Client: The target is a methyltransferase from a viral metagenome, possibly just one domain of it: MKMEGQYTFNNWYIPQRMMDGINRYLDYGVIPGGFLQAVICNDLMEAACRADIENRNNLPAFVAFFYHHTPSGCWGSQEKMLAWHERGGLTCN

The starting binder is a nanobody, numbered sequentially along its chain: QVQLQESGGGLVQAGGSLRLSCAASGSDSSFYAMGWYRQAPGKLRELVAAIRFTGVTKYADSVKGRFTISRDNAKNTVYLQMNSLKAEDTAVYYCNAKSSRRGKDYDYWGQGTQVTVSS

Predicted starting complex, target first:
């Protein structure tokens, strides 16, 4: 049964436990833990090294989610992440 | 080219219900947010409800508990279930969709659908 808000990309998925951190970052600019920071900052090596086994096996879903389904200003570099944090995130408007 | 097509508007008595639908068509299928705005004569356009790709919702205070927004990501369609309608809900309702692609953000609007609540 497909859960509301669960993201899938091909056979990969974002574990639902990770969605609270993603949503706080998107909505309010709250800087997440090191794995998600590495994903947001486009740091493949750090993301792979910081991921637990489930997140590492699903890394393509995290990448696709930010690339396709979030505002372009919230990901891609540390500078963008910090600017997103400073502005306080997205208001859905 | 993205087009948003609203449907489901009309005339309804106070206390009644309507369900609005908005389907997005065109070359791009992924919208990080979709929603509904409304504009009554002589008033500014205001947010009614929005839903992100992840299912996170936001509502105007005036509609909380009466309206429910939902989306079908596979169909790029957003719905607004409007219950317990009041005369004050009379307005043109506009669908909005927001996408991000190749570092650019895009903001799309429908032409609007009239909702009229008679008392």
């Amino acid at each position: 049964m497909k859960m509301e808000g669960q993201y899938t990309f091909n056979n990969w998925y974002i574990p639902q436990r990770m969605m609270d951190g993603i949503n706080r970052y998107l909505d309010y600019g709250v800087i997440p833990g090191g794995f998600l920071q590495a994903v947001i900052c486009n740091d493949l090596m750090e993301a792979a090294c910081r991921a637990d086994i489930e997140n590492r096996n699903n890394l393509p879903a995290f990448v696709a989610f930010f690339y396709h389904h979030t505002p372009s200003g919230c990901w891609g570099s540390q500078e963008k992440m910090l600017a997103w944090h400073e502005r306080g995130g997205l208001t859905c408007n | 080219q993205v087009q948003l097509q609203e449907s489901g508007g009309g005339l309804v008595q106070a206390g009644g219900s309507l369900r609005l639908s908005c389907a997005a068509s065109g070359s791009d299928s992924s919208f990080y947010a979709m929603g509904w705005y409304r504009q009554a004569p002589g008033k500014l356009r205001e947010l009614v409800a929005a839903i992100r790709f992840t299912g996170v919702t936001k509502y105007a205070d005036s509609v909380k508990g009466r309206f429910t927004i939902s989306r079908d990501n596979a169909k790029n369609t957003v719905y607004l279930q409007m219950n317990s309608l009041k005369a004050e809900d009379t307005a043109v309702y506009y669908c909005n969709a927001k996408s991000s692609r190749r570092g650019k953000d895009y903001d799309y609007w429908g032409q609007g659908t009239q909702v009229t609540v008679s008392s």

Where is the site?

Consultant: It spans the target's N-terminus, helical residues around Asp27 and Tyr67, a loop including Thr70 and Pro71, and the tail from Leu90 to Asn93. All structures here are computer models, and every binding outcome is a prediction drawn from them. The starting nanobody has no reliable placement on the target.

Client: What do Ser29 to Asp in CDR1 and Arg52 to Thr in CDR2 do?

Consultant: Predicted affinity rises sharply, and this mutant becomes the working design. The binder now settles into a defined pose. Asp29 makes a backbone-to-backbone hydrogen bond with target Met1, while Thr52 hydrogen-bonds to target Asp27 and rests against it and Leu90. A short hydroxyl side chain may fit here better than a long arginine, though either substitution could drive the gain.

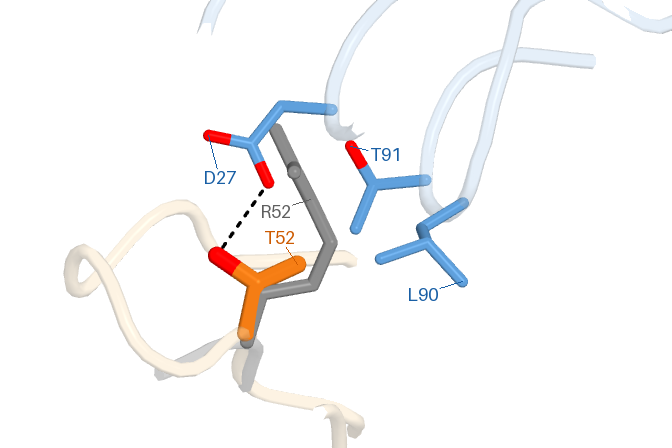
Arg52 to Thr near target Asp27, Leu90 and Thr91, with the old binder overlaid on the new pose, the old side chain gray, the new one orange and target residues blue. Here and below, any dashes link polar atoms that lie close in one sampled model; the description keeps to bonds found in a majority of the models.

Client: And Thr54 to Ser with Val56 to Pro, both in CDR2?

Consultant: The mutant ranks better, so both carry forward. Like threonine, Ser54 touches target Asn23 and hydrogen-bonds to Asp27. Pro56 keeps valine's packing on target Asp27 and Tyr28 but leaves Thr91, and binder Lys58 loses a hydrogen bond to target Asn93. Lost contacts hardly explain a gain; perhaps proline stiffens the loop in a useful shape.

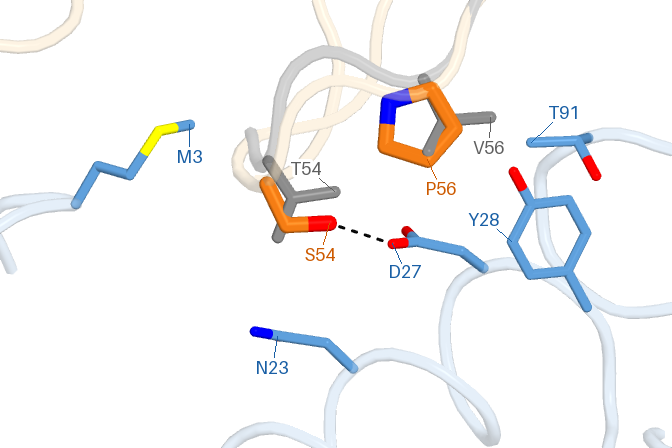
Val56 to Pro and Thr54 to Ser beside target Asn23, Asp27, Tyr28 and Thr91.

Client: What about Ala33 to Leu in CDR1?

Consultant: It brings a predicted gain and joins the working design. Alanine has no consistent contact with the target, whereas leucine just grazes target Leu90. A little extra hydrophobic burial may help, but so faint a contact is an incomplete explanation.

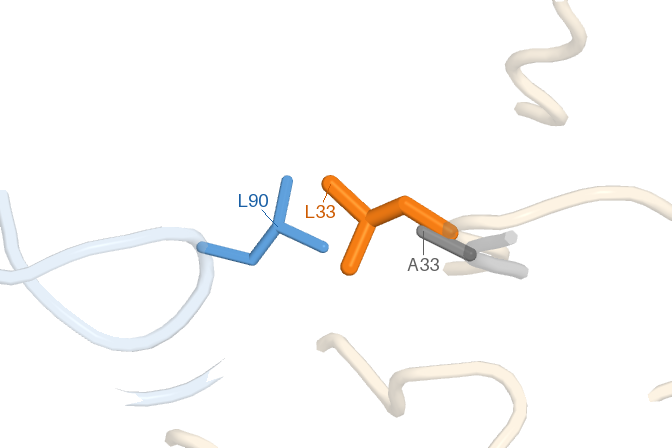
Ala33 to Leu beside target Leu90.

Client: How does Thr52 to Val with Pro56 to Ala fare?

Consultant: It ranks far worse. Valine is threonine's size but lacks the hydroxyl, so it keeps target Leu90 while losing the hydrogen bond and packing to Asp27. Ala56 only brushes target Asp27, Tyr28 and Thr91, and binder Ser54 leaves target Asn23. The loop's hold on this helix seems to loosen, with both substitutions suspect.

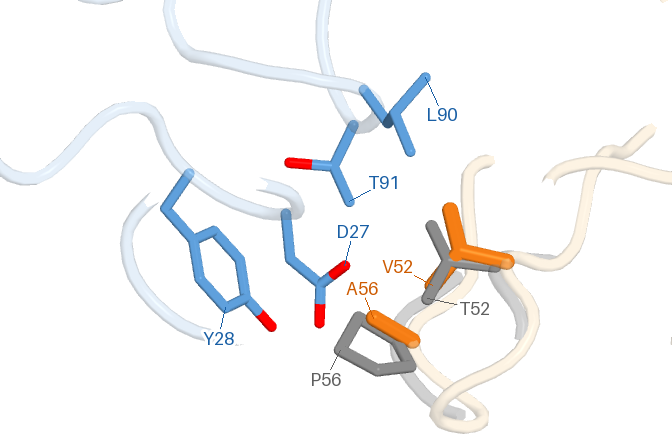
Thr52 to Val and Pro56 to Ala near target Asp27, Tyr28, Leu90 and Thr91.

Client: Take Pro56 to Glu, with Arg102 to Ile in CDR3.

Consultant: That is a large predicted loss. Glu56 still lies against target Asp27 and Tyr28, even adding a hydrogen bond to Tyr28, and Ile102 meets target Tyr67 as arginine does. Placing a negative charge beside Asp27 may be costly, as may losing proline's rigidity or arginine's charge.

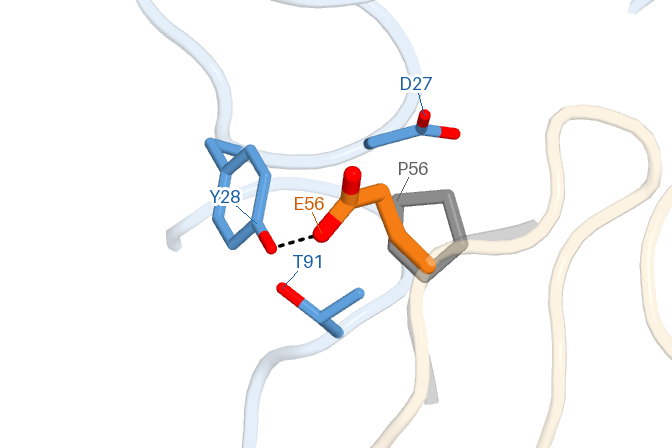
Pro56 to Glu beside target Asp27, Tyr28 and Thr91.

Client: What happens with Tyr32 to Met in CDR1 and Gly103 to Tyr in CDR3?

Consultant: Predicted affinity falls steeply. Tyr32 lies on target Thr70, Pro71 and Leu90; methionine reaches instead to Met3, Leu26, Phe65 and His69. Tyr103 retains glycine's backbone bond with target Tyr67, packs against Tyr67 and Trp75, and hydrogen-bonds to Lys80. Meanwhile binder Lys58 and Ser100 lose their packing on target Thr91 and His69, respectively. The new contacts apparently cannot replace the old fit.

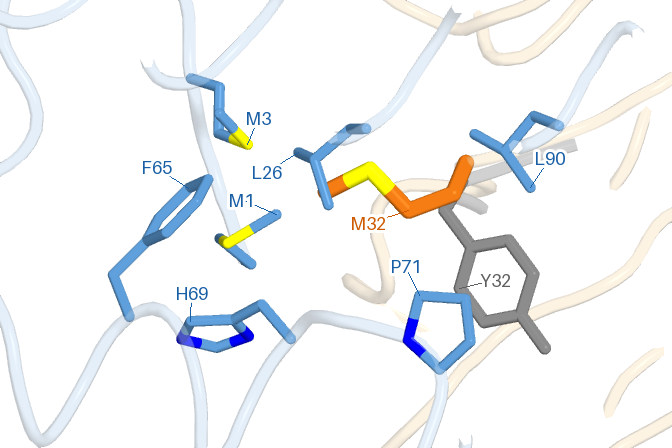
Tyr32 to Met among target Met3, Leu26, Phe65, His69, Pro71 and Leu90.

Client: And Ser30 to Asn in CDR1?

Consultant: It ranks about the same, so the working design keeps serine. Both residues sit against target Met1 and hydrogen-bond to its backbone, suggesting that either small polar group serves.

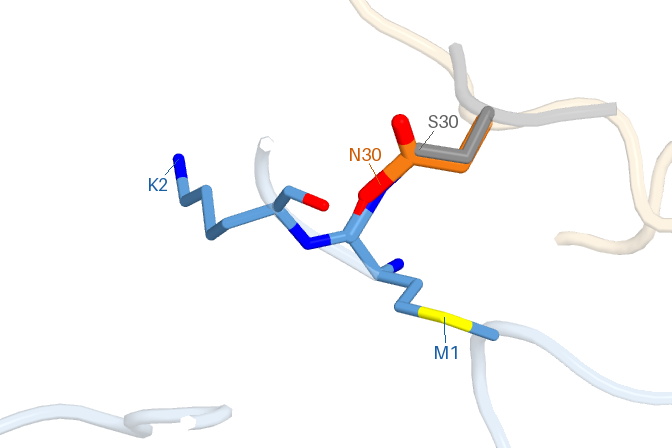
Ser30 to Asn beside target Met1 and Lys2.

Client: How about Thr57 to Ile in CDR2 with Gly103 to Ala?

Consultant: The mutant is far inferior by the score. Threonine only skims target Thr91, while isoleucine presses on Asp27, Leu90 and Thr91. Ala103 loses the backbone bond with target Tyr67 and merely brushes Ser72. The pose shifts: binder Ser30 and Ser54 gain hydrogen bonds to target His69 and Asn23, respectively, but binder Thr52 leaves target Asp27 and binder Tyr32 leaves target Leu90. Added bulk at either position may push the binder off a better arrangement.

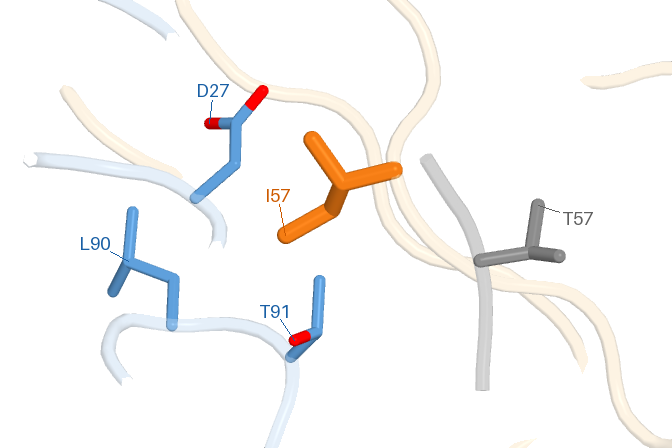
Thr57 to Ile near target Asp27, Leu90 and Thr91.

Client: What of Lys58 to Met in CDR2 with Arg102 to Lys?

Consultant: Predicted affinity is essentially unchanged, and neither is adopted. Lys58 hydrogen-bonds to the backbone of target Leu90 and Cys92 and leans on Thr91. Methionine gives up those bonds but packs on Leu90 and Thr91, which may compensate. Lys102 preserves both the positive charge and the contact with target Tyr67.

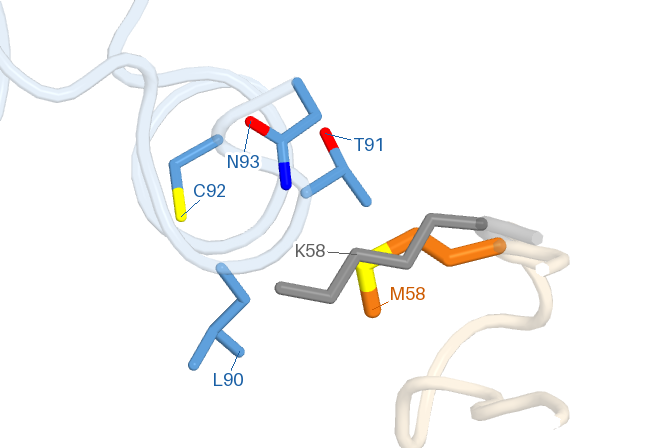
Lys58 to Met along target Leu90, Thr91, Cys92 and Asn93.

Client: And Phe53 to Tyr in CDR2 with Lys58 to Arg?

Consultant: The ranking holds level, and the working design stands. Phe53 covers target Met1, Lys2 and Met3; tyrosine stays on Met3 and hydrogen-bonds to the backbone of Met3 and Glu4. Arg58 keeps the bond to the backbone of target Cys92 and packs further along the tail, on Cys92 and Asn93. These look like even trades.

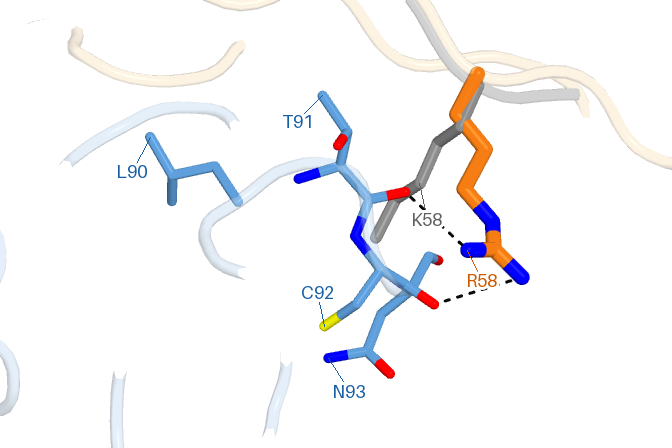
Lys58 to Arg along target Leu90, Thr91, Cys92 and Asn93.

Client: What about Lys58 to Leu with Asp105 to Leu in CDR3?

Consultant: This mutant is predicted to bind far worse, and its pose becomes uncertain. Asp105 ordinarily rests on target Pro71 and Ser72, hydrogen-bonding to Ser72 and its backbone. Leucine's side chain can supply neither those bonds nor Lys58's bonds to the tail. Since methionine is tolerated at 58, losing Asp105 is the likelier cause, though branched leucine could also fit poorly at 58.

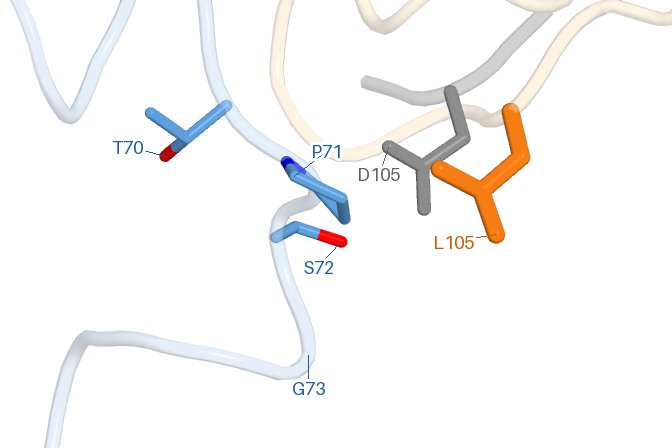
Asp105 to Leu near target Thr70, Pro71, Ser72 and Gly73.

Client: How do Tyr32 to Gly and Pro56 to Gly do?

Consultant: Predicted affinity drops a long way. Gly32 retains only a trace of contact with target Leu90, and Gly56 scarcely reaches Asp27, Tyr28 and Thr91. Binder Arg102 gains a backbone bond with target Tyr67, but Lys58 and Ser100 lose their packing on target Thr91 and His69. Removing both rings probably leaves gaps and makes the loops floppier.

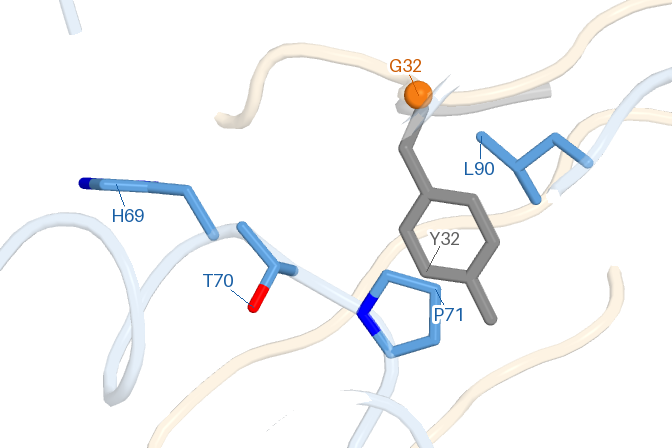
Tyr32 to Gly near target His69, Thr70, Pro71 and Leu90.

Client: And Tyr32 to Phe with Gly103 to Arg?

Consultant: The pair ranks worse. Phe32 keeps tyrosine's contacts with target Thr70, Pro71 and Leu90. Arg103 keeps the backbone bond with target Tyr67 and adds packing on Tyr67 and Trp75. The contacts leave this loss unexplained; the missing hydroxyl or glycine's backbone freedom might matter.

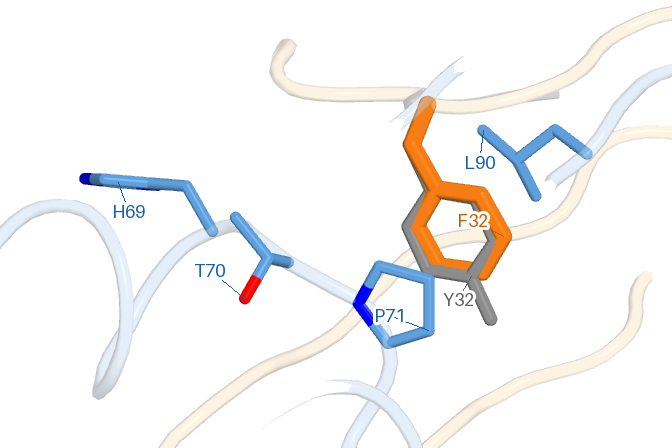
Tyr32 to Phe beside target His69, Thr70, Pro71 and Leu90.

Client: What does Phe53 to Tyr do alone?

Consultant: It is level by the score, so phenylalanine stays. Tyrosine packs on target Met3 and hydrogen-bonds to its backbone, but gives up Met1 and Lys2. The polar bond seems to offset the lost packing.

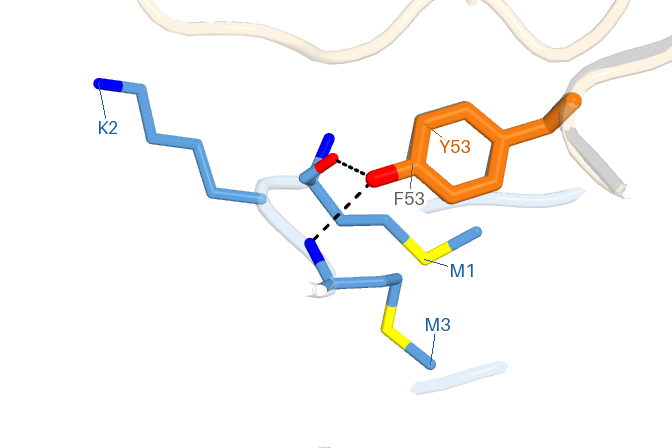
Phe53 to Tyr beside target Met1, Lys2 and Met3.

Client: Consider Ser30 to Ala with Ser100 to His in CDR3.

Consultant: The predicted loss is large. Ala30 loses the hydrogen bond to target Met1 and only grazes Met1 and Met3. Ser100 nestles against target His69 and Thr70, bonding to the backbone of Thr70. Histidine keeps that bond, adds one to the backbone of Tyr67, and packs on His68, Thr70 and Ser72. However, binder Arg102 and Gly103 lose target Tyr67, and binder Asp105 loses target Pro71. The larger ring may displace its CDR3 neighbours, though Ala30 could contribute too.

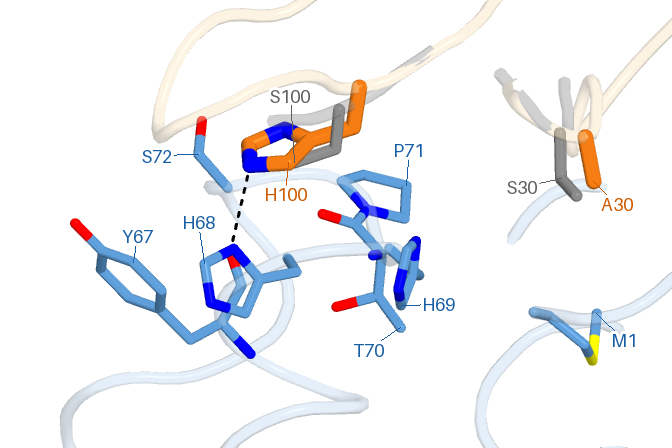
Ser100 to His and Ser30 to Ala with target Met1 and the stretch from Tyr67 to Ser72.

Client: And Ser54 to Leu?

Consultant: It ranks far worse, with no dependable pose. Serine fits against target Asn23 and hydrogen-bonds to Asp27, as threonine does earlier. Leucine is bulkier and has no hydroxyl, so this spot appears to need a small hydrogen-bond donor.

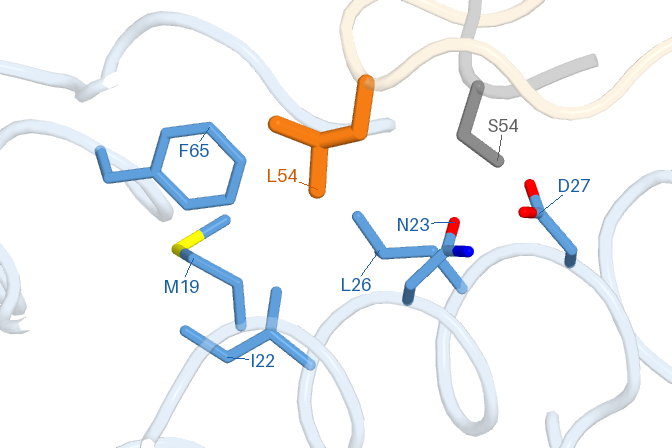
Ser54 to Leu near target Ile22, Asn23, Leu26, Asp27 and Phe65.

Client: How about Pro56 to Val, with Arg101 to Ser in CDR3?

Consultant: Predicted affinity falls. Val56 keeps target Asp27 and Tyr28 and adds Thr91, but binder Lys58 loses that threonine, and binder Phe53 loses target Met1. Position 101 only skims target Tyr67 and His68 with either side chain. That points tentatively to valine unsettling CDR2.

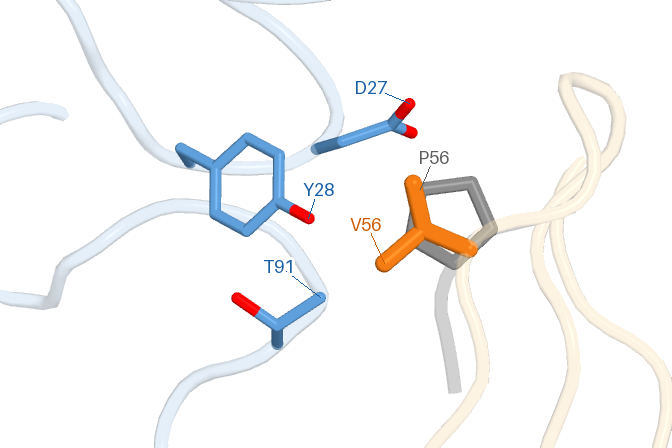
Pro56 to Val beside target Asp27, Tyr28 and Thr91.

Client: And Tyr32 to Phe with Pro56 to Val?

Consultant: This mutant is inferior by the score. Phe32 preserves the packing on target Thr70, Pro71 and Leu90, and binder Arg102 gains a backbone bond with target Tyr67. Again Val56 adds target Thr91 while binder Lys58 loses it. The repeat fits a preference for proline, but the missing hydroxyl at 32 may also cost something.

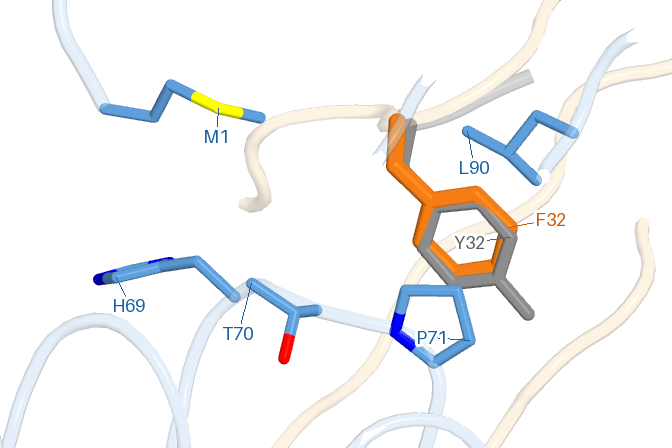
Tyr32 to Phe near target His69, Thr70, Pro71 and Leu90.

Client: Which design is best overall?

Consultant: The working design with Ser29 to Asp, Ala33 to Leu, Arg52 to Thr, Thr54 to Ser and Val56 to Pro. It ranks far better than the start and has a confidently modelled interface: QVQLQESGGGLVQAGGSLRLSCAASGSDDSFYLMGWYRQAPGKLRELVAAITFSGPTKYADSVKGRFTISRDNAKNTVYLQMNSLKAEDTAVYYCNAKSSRRGKDYDYWGQGTQVTVSS

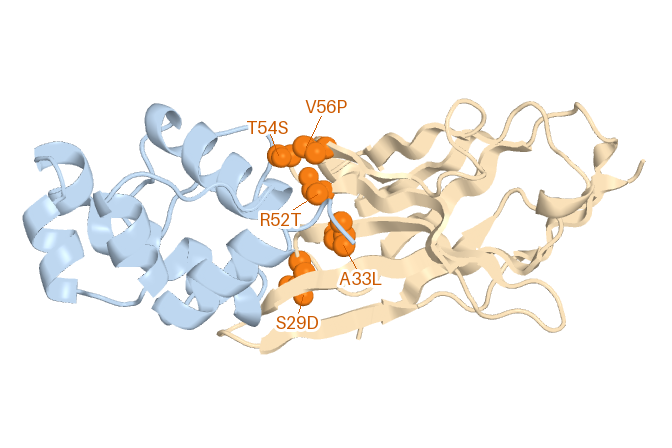
The final complex, with the target pale blue, the binder pale orange and side chains that differ from the start as orange spheres.

Client: So what does this target want from a binder?

Consultant: The predictions favor small hydroxyl residues at binder positions 52 and 54 to bond with target Asp27, and proline at 56 against Asp27 and Tyr28. The target's N-terminus suits serine or asparagine at binder position 30 and phenylalanine or tyrosine at 53. Binder Tyr32 bridges target Pro71 and Leu90, with leucine favored beside it at 33. Along the target's tail, binder position 58 accepts lysine, arginine or methionine. In CDR3, the models favor Ser100, arginine or lysine at 102, Gly103 and Asp105 against target Tyr67 through Ser72.

They disfavor leucine at 54 most directly. On the less certain evidence of paired substitutions, they also argue against stripping polar groups from 30, 52 or 105, replacing Tyr32 or Pro56, and adding bulk at 57, 100 or 103, even where that creates new contacts.